Client: The target is the serine/threonine-protein kinase RsbW from Puniceibacterium, and the binder is a 68-residue minibinder. How does the starting design sit?
Target sequence: MSDVPVFSHSLHATQDAVRATLVQAVAALSDTDISREQTGLTELVLAEVLNNIVEHAYAGRQDGQISLQVTRTGRMLRLDIRDQGTALLGERLPPARAVNLDVPRDELPEGGFGWYLIHRLAHQVEYRRSGADNHLAIRLDLDTLQ
Starting binder sequence: DEQGEFPLNFLRHQMKKLKEIKEKFPDDEEIKKLYKEIKEAVEADETESADELAMDYIKILIRARQLQ

Folding the sequences together gives this model.
């Protein structure tokens, strides 16, 4: 068996829907042999991605929808997140670079940590814009998540 | 040197949140240990361990979510 579905959900782009989806995702991951720590790390990655979509891709739009699929392939956990909101800047992944040296030390932006964390924890991150669709694919290597 | 500053500066901004978490779970030994390590490193400006401290911060967040 190559791909094993773990969790699939469609949600409105609201903070409440994100929180409810994360509870369900954690429950589904807890039914597998994935450790409690790995589940927590996966939840944190999902939270950063979903909150980013709510706050930036759909900011100002009231009918936004997000699709989340979590699948397992051997030792890899794959997160597929889709939306129809605004594309990421330049249709590219934000960089992992943590510090903008042109910003004074006491003004470190909080928003930069989300993409730093995603790049730090993920084995692979891919982003594709196709027409009106955004697709973010994140692969987490269960051997290195703990 | 400059790579280490992002995690430490970030952690400095997070210290109030971390203290609130520690106070919410005062009997949790793991949160107390990790909070102390982060606090001491931030006060000492220890840039060599910044990556490990970023992971300690993540562990506190995960632990706090699990204890809720």
């Amino acid at each position: 068996m190559s791909d094993v579905p773990v969790f699939s959900h469609s949600l409105h782009a609201t903070q409440d829907a994100v929180r409810a989806t994360l509870v369900q995702a954690v429950a589904a991951l807890s039914d597998t042999d994935i450790s409690r720590e790995q589940t927590g790390l996966t939840e944190l990655v999902l939270a950063e991605v979903l909150n980013n979509i709510v706050e930036h891709a759909y900011a100002g739009r009231q009918d936004g929808q997000i699709s989340l699929q979590v699948t397992r392939t051997g030792r890899m956990l794959r997160l597929d997140i889709r939306d129809q909101g605004t594309a990421l800047l330049g249709e590219r992944l934000p960089p992992a670079r943590a510090v903008n040296l042109d910003v004074p030390r006491d003004e470190l932006p909080e928003g930069g940590f989300g993409w730093y964390l995603i790049h730090r924890l993920a084995h692979q991150v891919e982003y594709r814009r196709s027409g009106a669709d955004n697709h973010l694919a994140i692969r987490l290597d269960l051997d290195t998540l703990q | 040197d400059e790579q280490g500053e992002f995690p430490l500066n970030f952690l400095r901004h997070q210290m109030k949140k971390l203290k609130e978490i520690k106070e919410k779970f005062p009997d949790d030994e793991e949160i107390k240990k990790l909070y102390k390590e982060i606090k001491e490193a931030v006060e000492a400006d220890e840039t060599e361990s910044a990556d490990e401290l970023a992971m300690d911060y993540i562990k506190i967040l995960i632990r706090a979510r699990q204890l809720q």

Consultant: The binder lays two helices on the target. In its first helix, Phe6 reaches the target's Val99, Leu108, Gly112, Phe113 and Tyr116, and Phe10 meets Phe113. In its third, Ile58 and Ile62 cover the target's Leu40s region, touching Leu44, Leu117, Gly40 and Leu41. Around them, Asp51 pairs with the target's Arg120 and Arg65 with its Glu43. Nothing here is measured in a lab: the structures are predicted, and each effect is judged by the interface score of a structure prediction model.

Client: Take Phe10Ala with Arg12His, both in the first helix. What happens?

Consultant: By the score the pair is neither superior nor inferior, so the starting design stays the best design so far. Phe10 loses its packing on the target's Phe113, and Ala10 only grazes Leu108. Arg12 sits near the target's Arg105, a like charge, while His12 packs against it. Easing that repulsion may offset the lost aromatic contact, but the pair cannot show this.

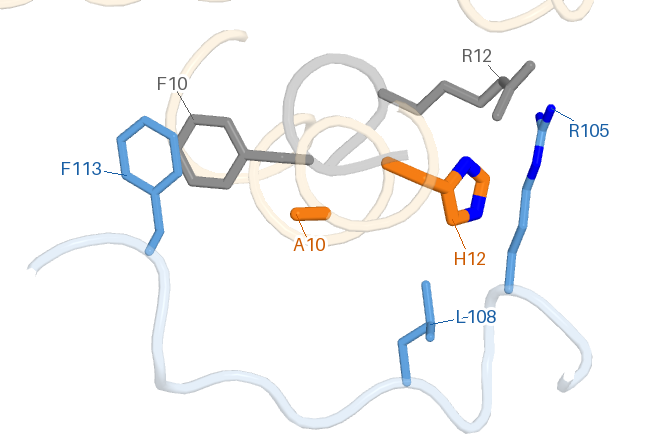
Phe10Ala and Arg12His, with the old side chains in gray, the new ones in orange and the target's Arg105, Leu108 and Phe113 in blue. Throughout, dashed lines are the polar contacts of just the one model drawn; a bond that most other predictions lack is treated as absent in the text.

Client: Next, Phe6Val in the first helix with Ile58His in the third?

Consultant: This design is far inferior by the score and is dropped. Phe6 covers a broad greasy patch and Ile58 packs on the target's Leu44 and Leu117; with the substitutions, neither position has a reliable predicted placement. A polar histidine probably suits those leucines poorly, though the smaller Val6 may share the blame.

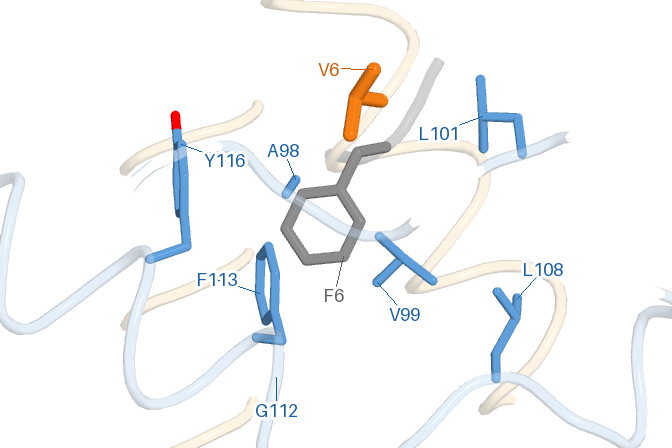
Phe6Val near the target's Val99, Leu101, Leu108, Phe113 and Tyr116.

Client: What about Asn9Trp and Arg12Lys, again on the starting design?

Consultant: The score calls it level, and nothing is carried forward. Trp9 packs on the target's Leu101 where Asn9 touched Leu108, and Lys12 finds no lasting partner. Elsewhere Ile62 gains Leu44 while Phe6 loses Phe113. The larger aromatic seems to trade contacts rather than add them.

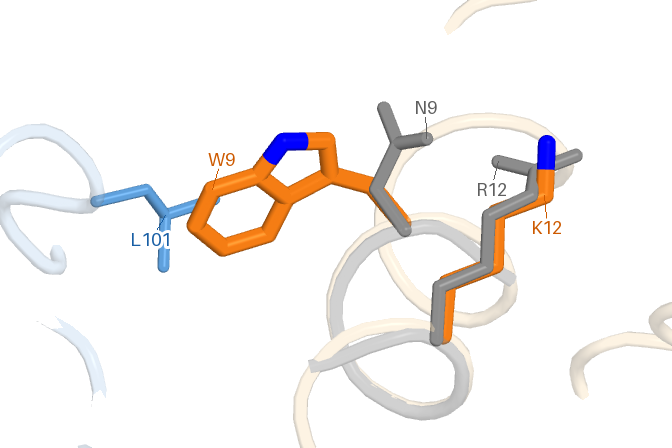
Asn9Trp and Arg12Lys beside the target's Leu101, with the old binder laid onto the new pose.

Client: And Phe6Trp with Arg12Asn?

Consultant: Again there is no real difference by the score, so the best design so far is unchanged. Trp6 keeps Gly112, Phe113 and Tyr116 and adds Leu101, but gives up Val99 and Leu108. Asn12 makes no steady contact, and Asn9 loses Leu108. A large aromatic is apparently tolerated at position 6.

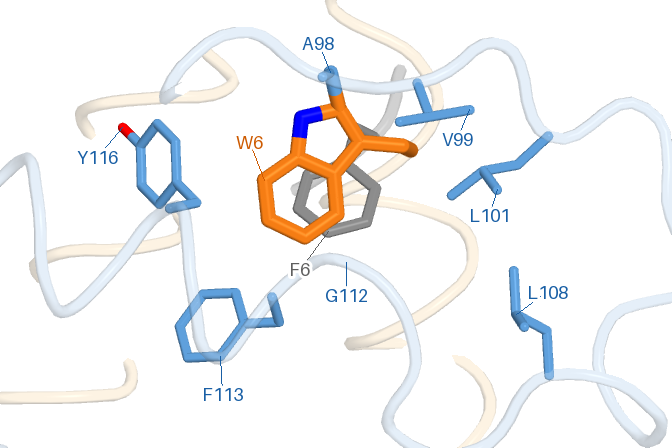
Phe6Trp near the target's Val99, Leu101, Leu108, Phe113 and Tyr116.

Client: Consider Gln14Arg in the first helix and Arg65Phe in the third.

Consultant: Inferior by the score, so both are discarded. Gln14 hardly meets the target's Glu110, whereas Arg65 forms a salt bridge with Glu43. Phenylalanine has no charge to answer that glutamate, which is a likely cost, but the new pose is too uncertain to read and the two substitutions are not separated.

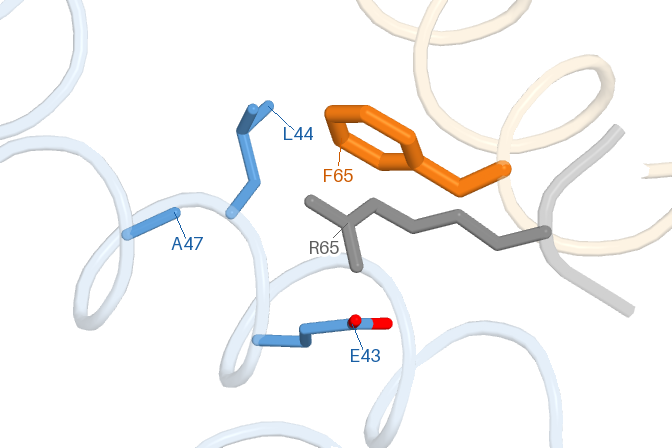
Arg65Phe near the target's Glu43, Leu44 and Ala47.

Client: Now Asn9Gln, with Asp51Asn in the third helix?

Consultant: Superior by the score, and both are carried forward. Gln9 packs on the target's Leu101 instead of Leu108. Asn51, uncharged, loses the salt bridge with Arg120 and the hydrogen bond to Tyr116. Meanwhile Phe10 gains Tyr116 and Leu117, and His13 gains Phe113. That fuller aromatic packing may outweigh the lost charge pair, but which substitution helps is unresolved.

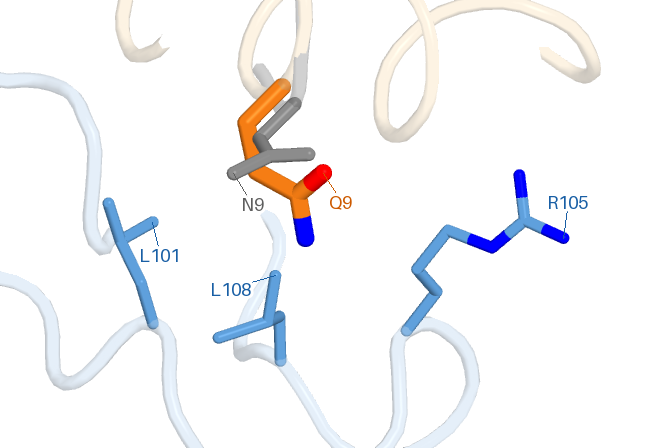
Asn9Gln near the target's Leu101, Arg105 and Leu108, with the old binder laid onto the new pose.

Client: On that new best, how do Phe6Leu and Ile58Lys fare?

Consultant: The combination is far inferior by the score, and neither is kept. Phe6 now touches the target's Arg97, Val99, Leu101, Phe113 and Tyr116, and Ile58 packs on Leu117. The prediction places neither replacement with confidence. A charged lysine against a leucine is a plausible culprit, though Leu6 changes at the same time.

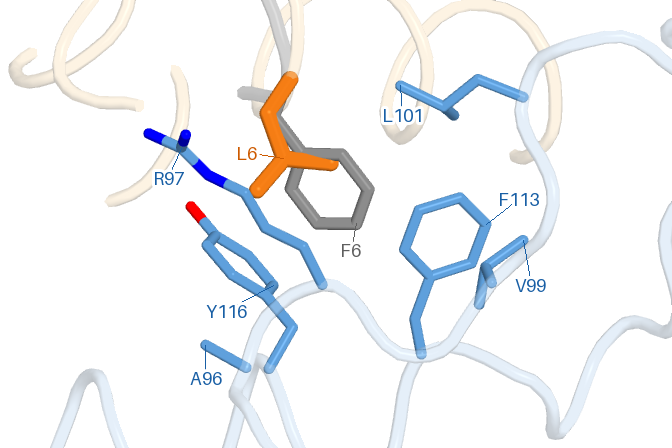
Phe6Leu near the target's Arg97, Val99, Leu101, Phe113 and Tyr116, with the variant laid onto the earlier design's pose.

Client: Ile58Leu alongside Lys59Pro, its neighbor in the third helix?

Consultant: By the score, far inferior, so the best design so far stands. Lys59 packs on the target's Glu37 and Gln146, and its side chain hydrogen-bonds to the backbone of Gln146. Proline has no such side chain and tends to disrupt a helix, which probably hurts. What Leu58 contributes is unclear, as the new pose is unreliable.

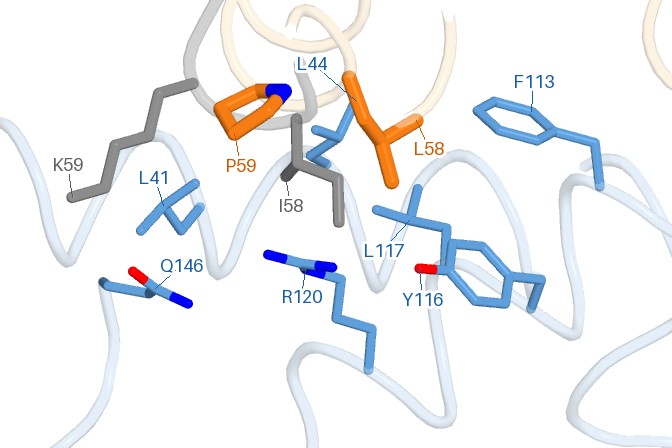
Ile58Leu and Lys59Pro near the target's Leu44, Leu117, Arg120 and Gln146.

Client: Phe10Tyr with Arg12Tyr?

Consultant: This one is inferior by the score and goes no further. Phe10 packs on the target's Phe113, Tyr116 and Leu117, but Tyr10 keeps only Phe113. Tyr12 loses Arg12's packing on Arg105. Phe6, His13 and Met55 each lose a contact too, while Ala54 and Tyr57 gain one. The added hydroxyl at position 10 may fit a greasy site less well.

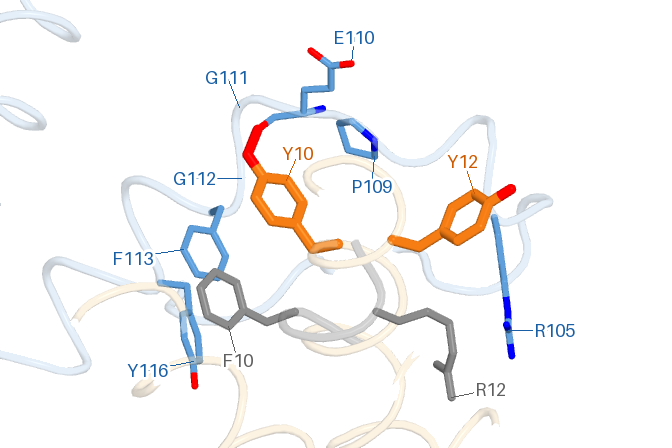
Phe10Tyr and Arg12Tyr near the target's Arg105, Glu110, Phe113 and Tyr116.

Client: Then Phe6Gln and Arg12Thr?

Consultant: The score puts it as inferior, and both substitutions are dropped. Phe6 has its wide greasy contact to lose, and Arg12 both packs on the target's Arg105 and repels it. Neither new side chain is placed dependably. Gln6 is polar where the surroundings are mostly hydrophobic, a likely drawback.

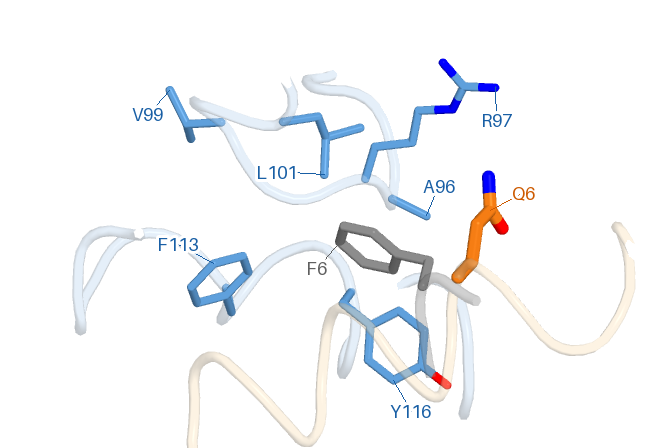
Phe6Gln near the target's Arg97, Val99, Leu101, Phe113 and Tyr116.

Client: Phe6Leu returns, this time with Ile62Ala in the third helix. Does it hold up?

Consultant: The design is superior by the score, and Leu6 and Ala62 are carried forward. Leu6 keeps the target's Phe113 and Tyr116 but drops Arg97, Val99 and Leu101; Ala62 keeps Gly40 and Leu44 but drops Leu41. The binder shifts, with Ala54 reaching Tyr116, Tyr57 reaching Phe113 and Ile58 reaching Arg120, while Phe10 and His13 lose contacts. Smaller side chains may allow a better overall fit, though the contacts do not prove it.

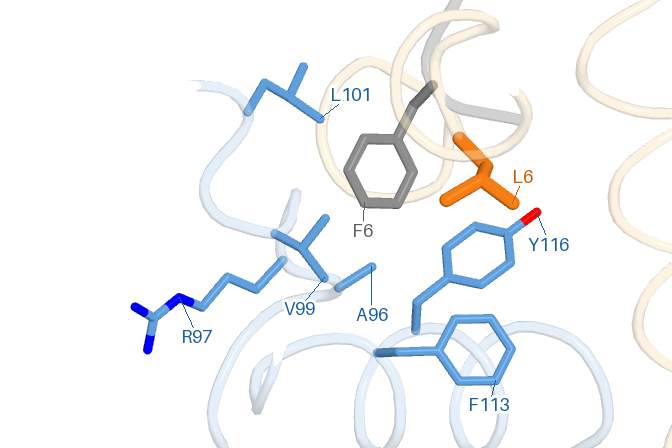
Phe6Leu near the target's Arg97, Val99, Leu101, Phe113 and Tyr116.

Client: With those in place, what do Pro7Ala and Gln14Glu do, both in the first helix?

Consultant: They make a design superior by the score, and both are kept. Pro7 packs on the target's Leu101, while Ala7 merely brushes Tyr116; position 14 has little contact before or after. The pose moves again: Leu6 gains Arg97, Gln9 gains Phe113 and Phe10 regains Tyr116, while Met55 and Tyr57 each lose a contact. Alanine suits a helix better than proline, which may help.

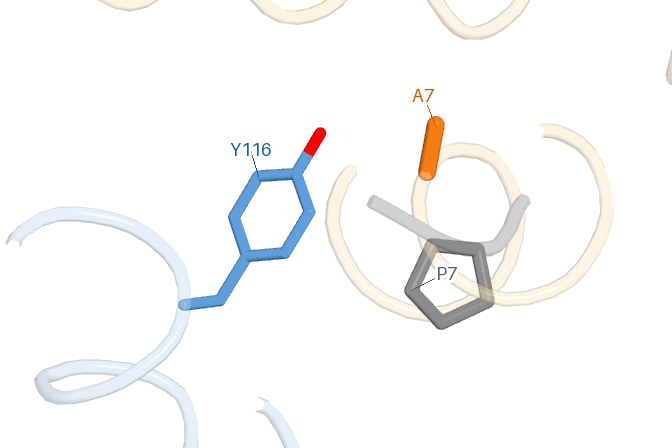
Pro7Ala beside the target's Tyr116, with the old binder laid onto the new pose.

Client: Asn51Trp and Gln66Tyr, both in the third helix?

Consultant: Far inferior by the score; neither survives. The backbone of residue 51 hydrogen-bonds to the target's Arg120. Gln66 packs on Gly40, and its side chain hydrogen-bonds to the backbone of Arg36. With two bulky aromatics, no trustworthy pose emerges. Their size is a possible problem, but the pair does not say which matters more.

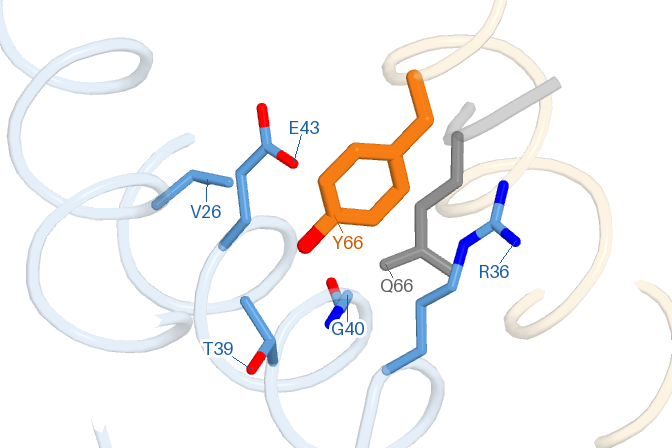
Gln66Tyr near the target's Arg36, Thr39, Gly40 and Glu43.

Client: Asp1Ser, in the loop at the start of the chain, with Asn51Asp?

Consultant: Superior by the score, so Ser1 and Asp51 join the best design so far. Position 1 has no steady contact with either residue. At position 51, a backbone hydrogen bond to the target's Arg120 gives way to a salt bridge with it. Restoring opposite charges is the likeliest reason, though Ser1 is not tested alone.

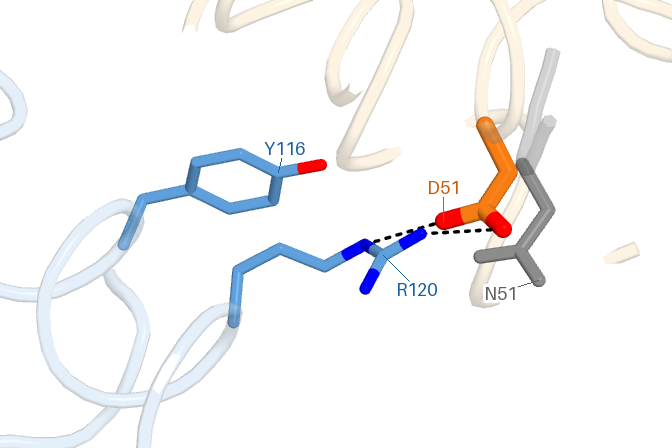
Asn51Asp near the target's Tyr116 and Arg120.

Client: Asp51Ser, together with Ile58Leu?

Consultant: It is far inferior by the score, and the best design so far keeps Asp51 and Ile58. Asp51 holds its salt bridge with the target's Arg120, and Ile58 packs on Leu117, Arg120 and Leu121. The replacements have no dependable placement. Serine carries no charge to pair with the arginine, which probably costs something; Leu58's share is unknown.

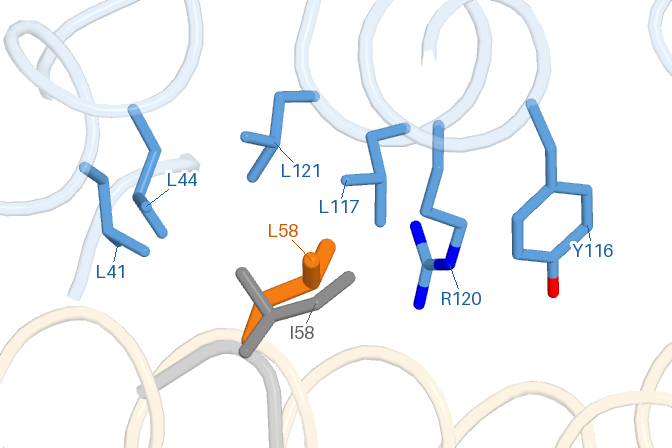
Ile58Leu near the target's Leu44, Leu117, Arg120 and Leu121.

Client: Gln3Glu in the first helix and Glu48Lys in the third?

Consultant: The result is far inferior by the score, and both are rejected. Neither position steadily touches the target before or after. Still, the pose shifts: Leu6 and Phe10 lose the target's Tyr116 and Gln9 loses Phe113, while Tyr57 and Ile58 gain Phe113 and Gln66 gains Gly40. The contacts do not explain why these charge changes have so large an effect.

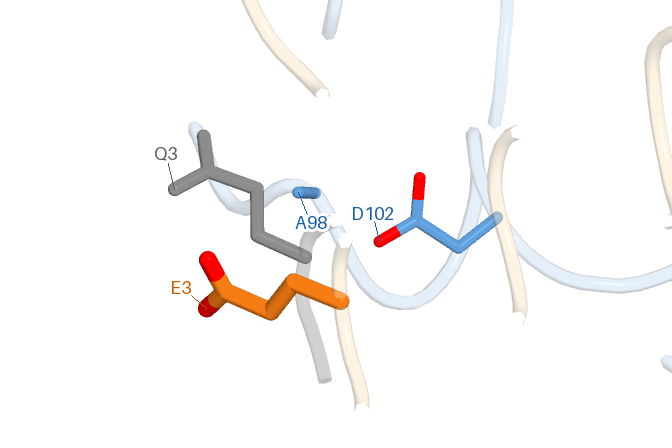
Gln3Glu near the target's Ala98 and Asp102, with the old binder laid onto the new pose.

Client: And Ala7Phe with Ile58Leu?

Consultant: Far inferior by the score, so neither is adopted. Phe7 gains packing on the target's Phe113, Tyr116 and Leu117, and Gln3 picks up Arg97 and Ala98. Against that, Leu58 loses Arg120, Leu6 and Phe10 lose Tyr116, and Gln9 loses Phe113. The bulky Phe7 may displace its neighbors' packing.

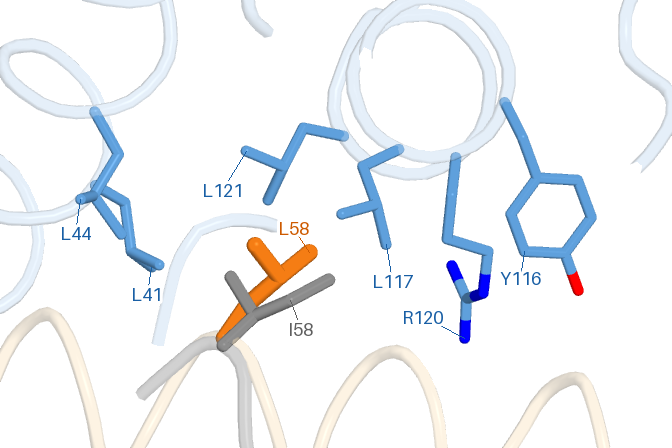
Ile58Leu near the target's Leu44, Leu117, Arg120 and Leu121.

Client: Which design stands at the end, and how does it differ from the start?

Consultant: The best is the one completed by Asp1Ser and Asn51Asp. Relative to the start it carries Asp1Ser, Phe6Leu, Pro7Ala, Asn9Gln, Gln14Glu and Ile62Ala, with Asp51 back as it began. It is far superior to the start by the score, and its predicted interface is confident. Whether it truly binds is unknown.
Final binder sequence: SEQGELALQFLRHEMKKLKEIKEKFPDDEEIKKLYKEIKEAVEADETESADELAMDYIKILARARQLQ

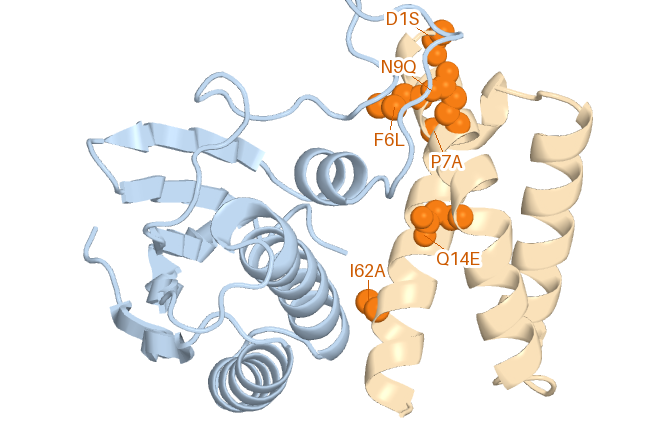
The whole final complex, with the target in pale blue, the binder in pale orange and the side chains that differ from the start as orange spheres.

Client: What does this target want from a binder?

Consultant: The predictions favor a hydrophobic core with charges matched at its edge. In the first helix, position 6 wants a greasy side chain against the target's Phe113 and Tyr116. Leucine serves in the final design and tryptophan is tolerated early on, while glutamine and valine appear only in losing pairs. Position 10 favors phenylalanine: tyrosine falls in a losing pair, although alanine, paired with Arg12His, comes out level. At position 7, small alanine looks preferable to proline or phenylalanine, again judged only from pairs.

In the third helix, Ile58 is best left alone. Histidine, lysine and leucine there all belong to far inferior designs, though always with a partner substitution, and why leucine fails is unclear. Ala62 suits the surface of Gly40 and Leu44 in the final design. Asp51 should face the target's Arg120, and Arg65 its Glu43. Lys59 and Gln66 are worth keeping for their side-chain hydrogen bonds to the target's backbone.

What to avoid is polar or charged groups in the greasy core, loss of the paired charges, and proline within the third helix. Replacing Arg12 to escape the target's Arg105 brings no predicted gain in any pair tried. Two cautions remain: added contacts do not guarantee a better design, as Ala7Phe with Ile58Leu shows, and charge changes away from the interface can matter, as Gln3Glu with Glu48Lys shows.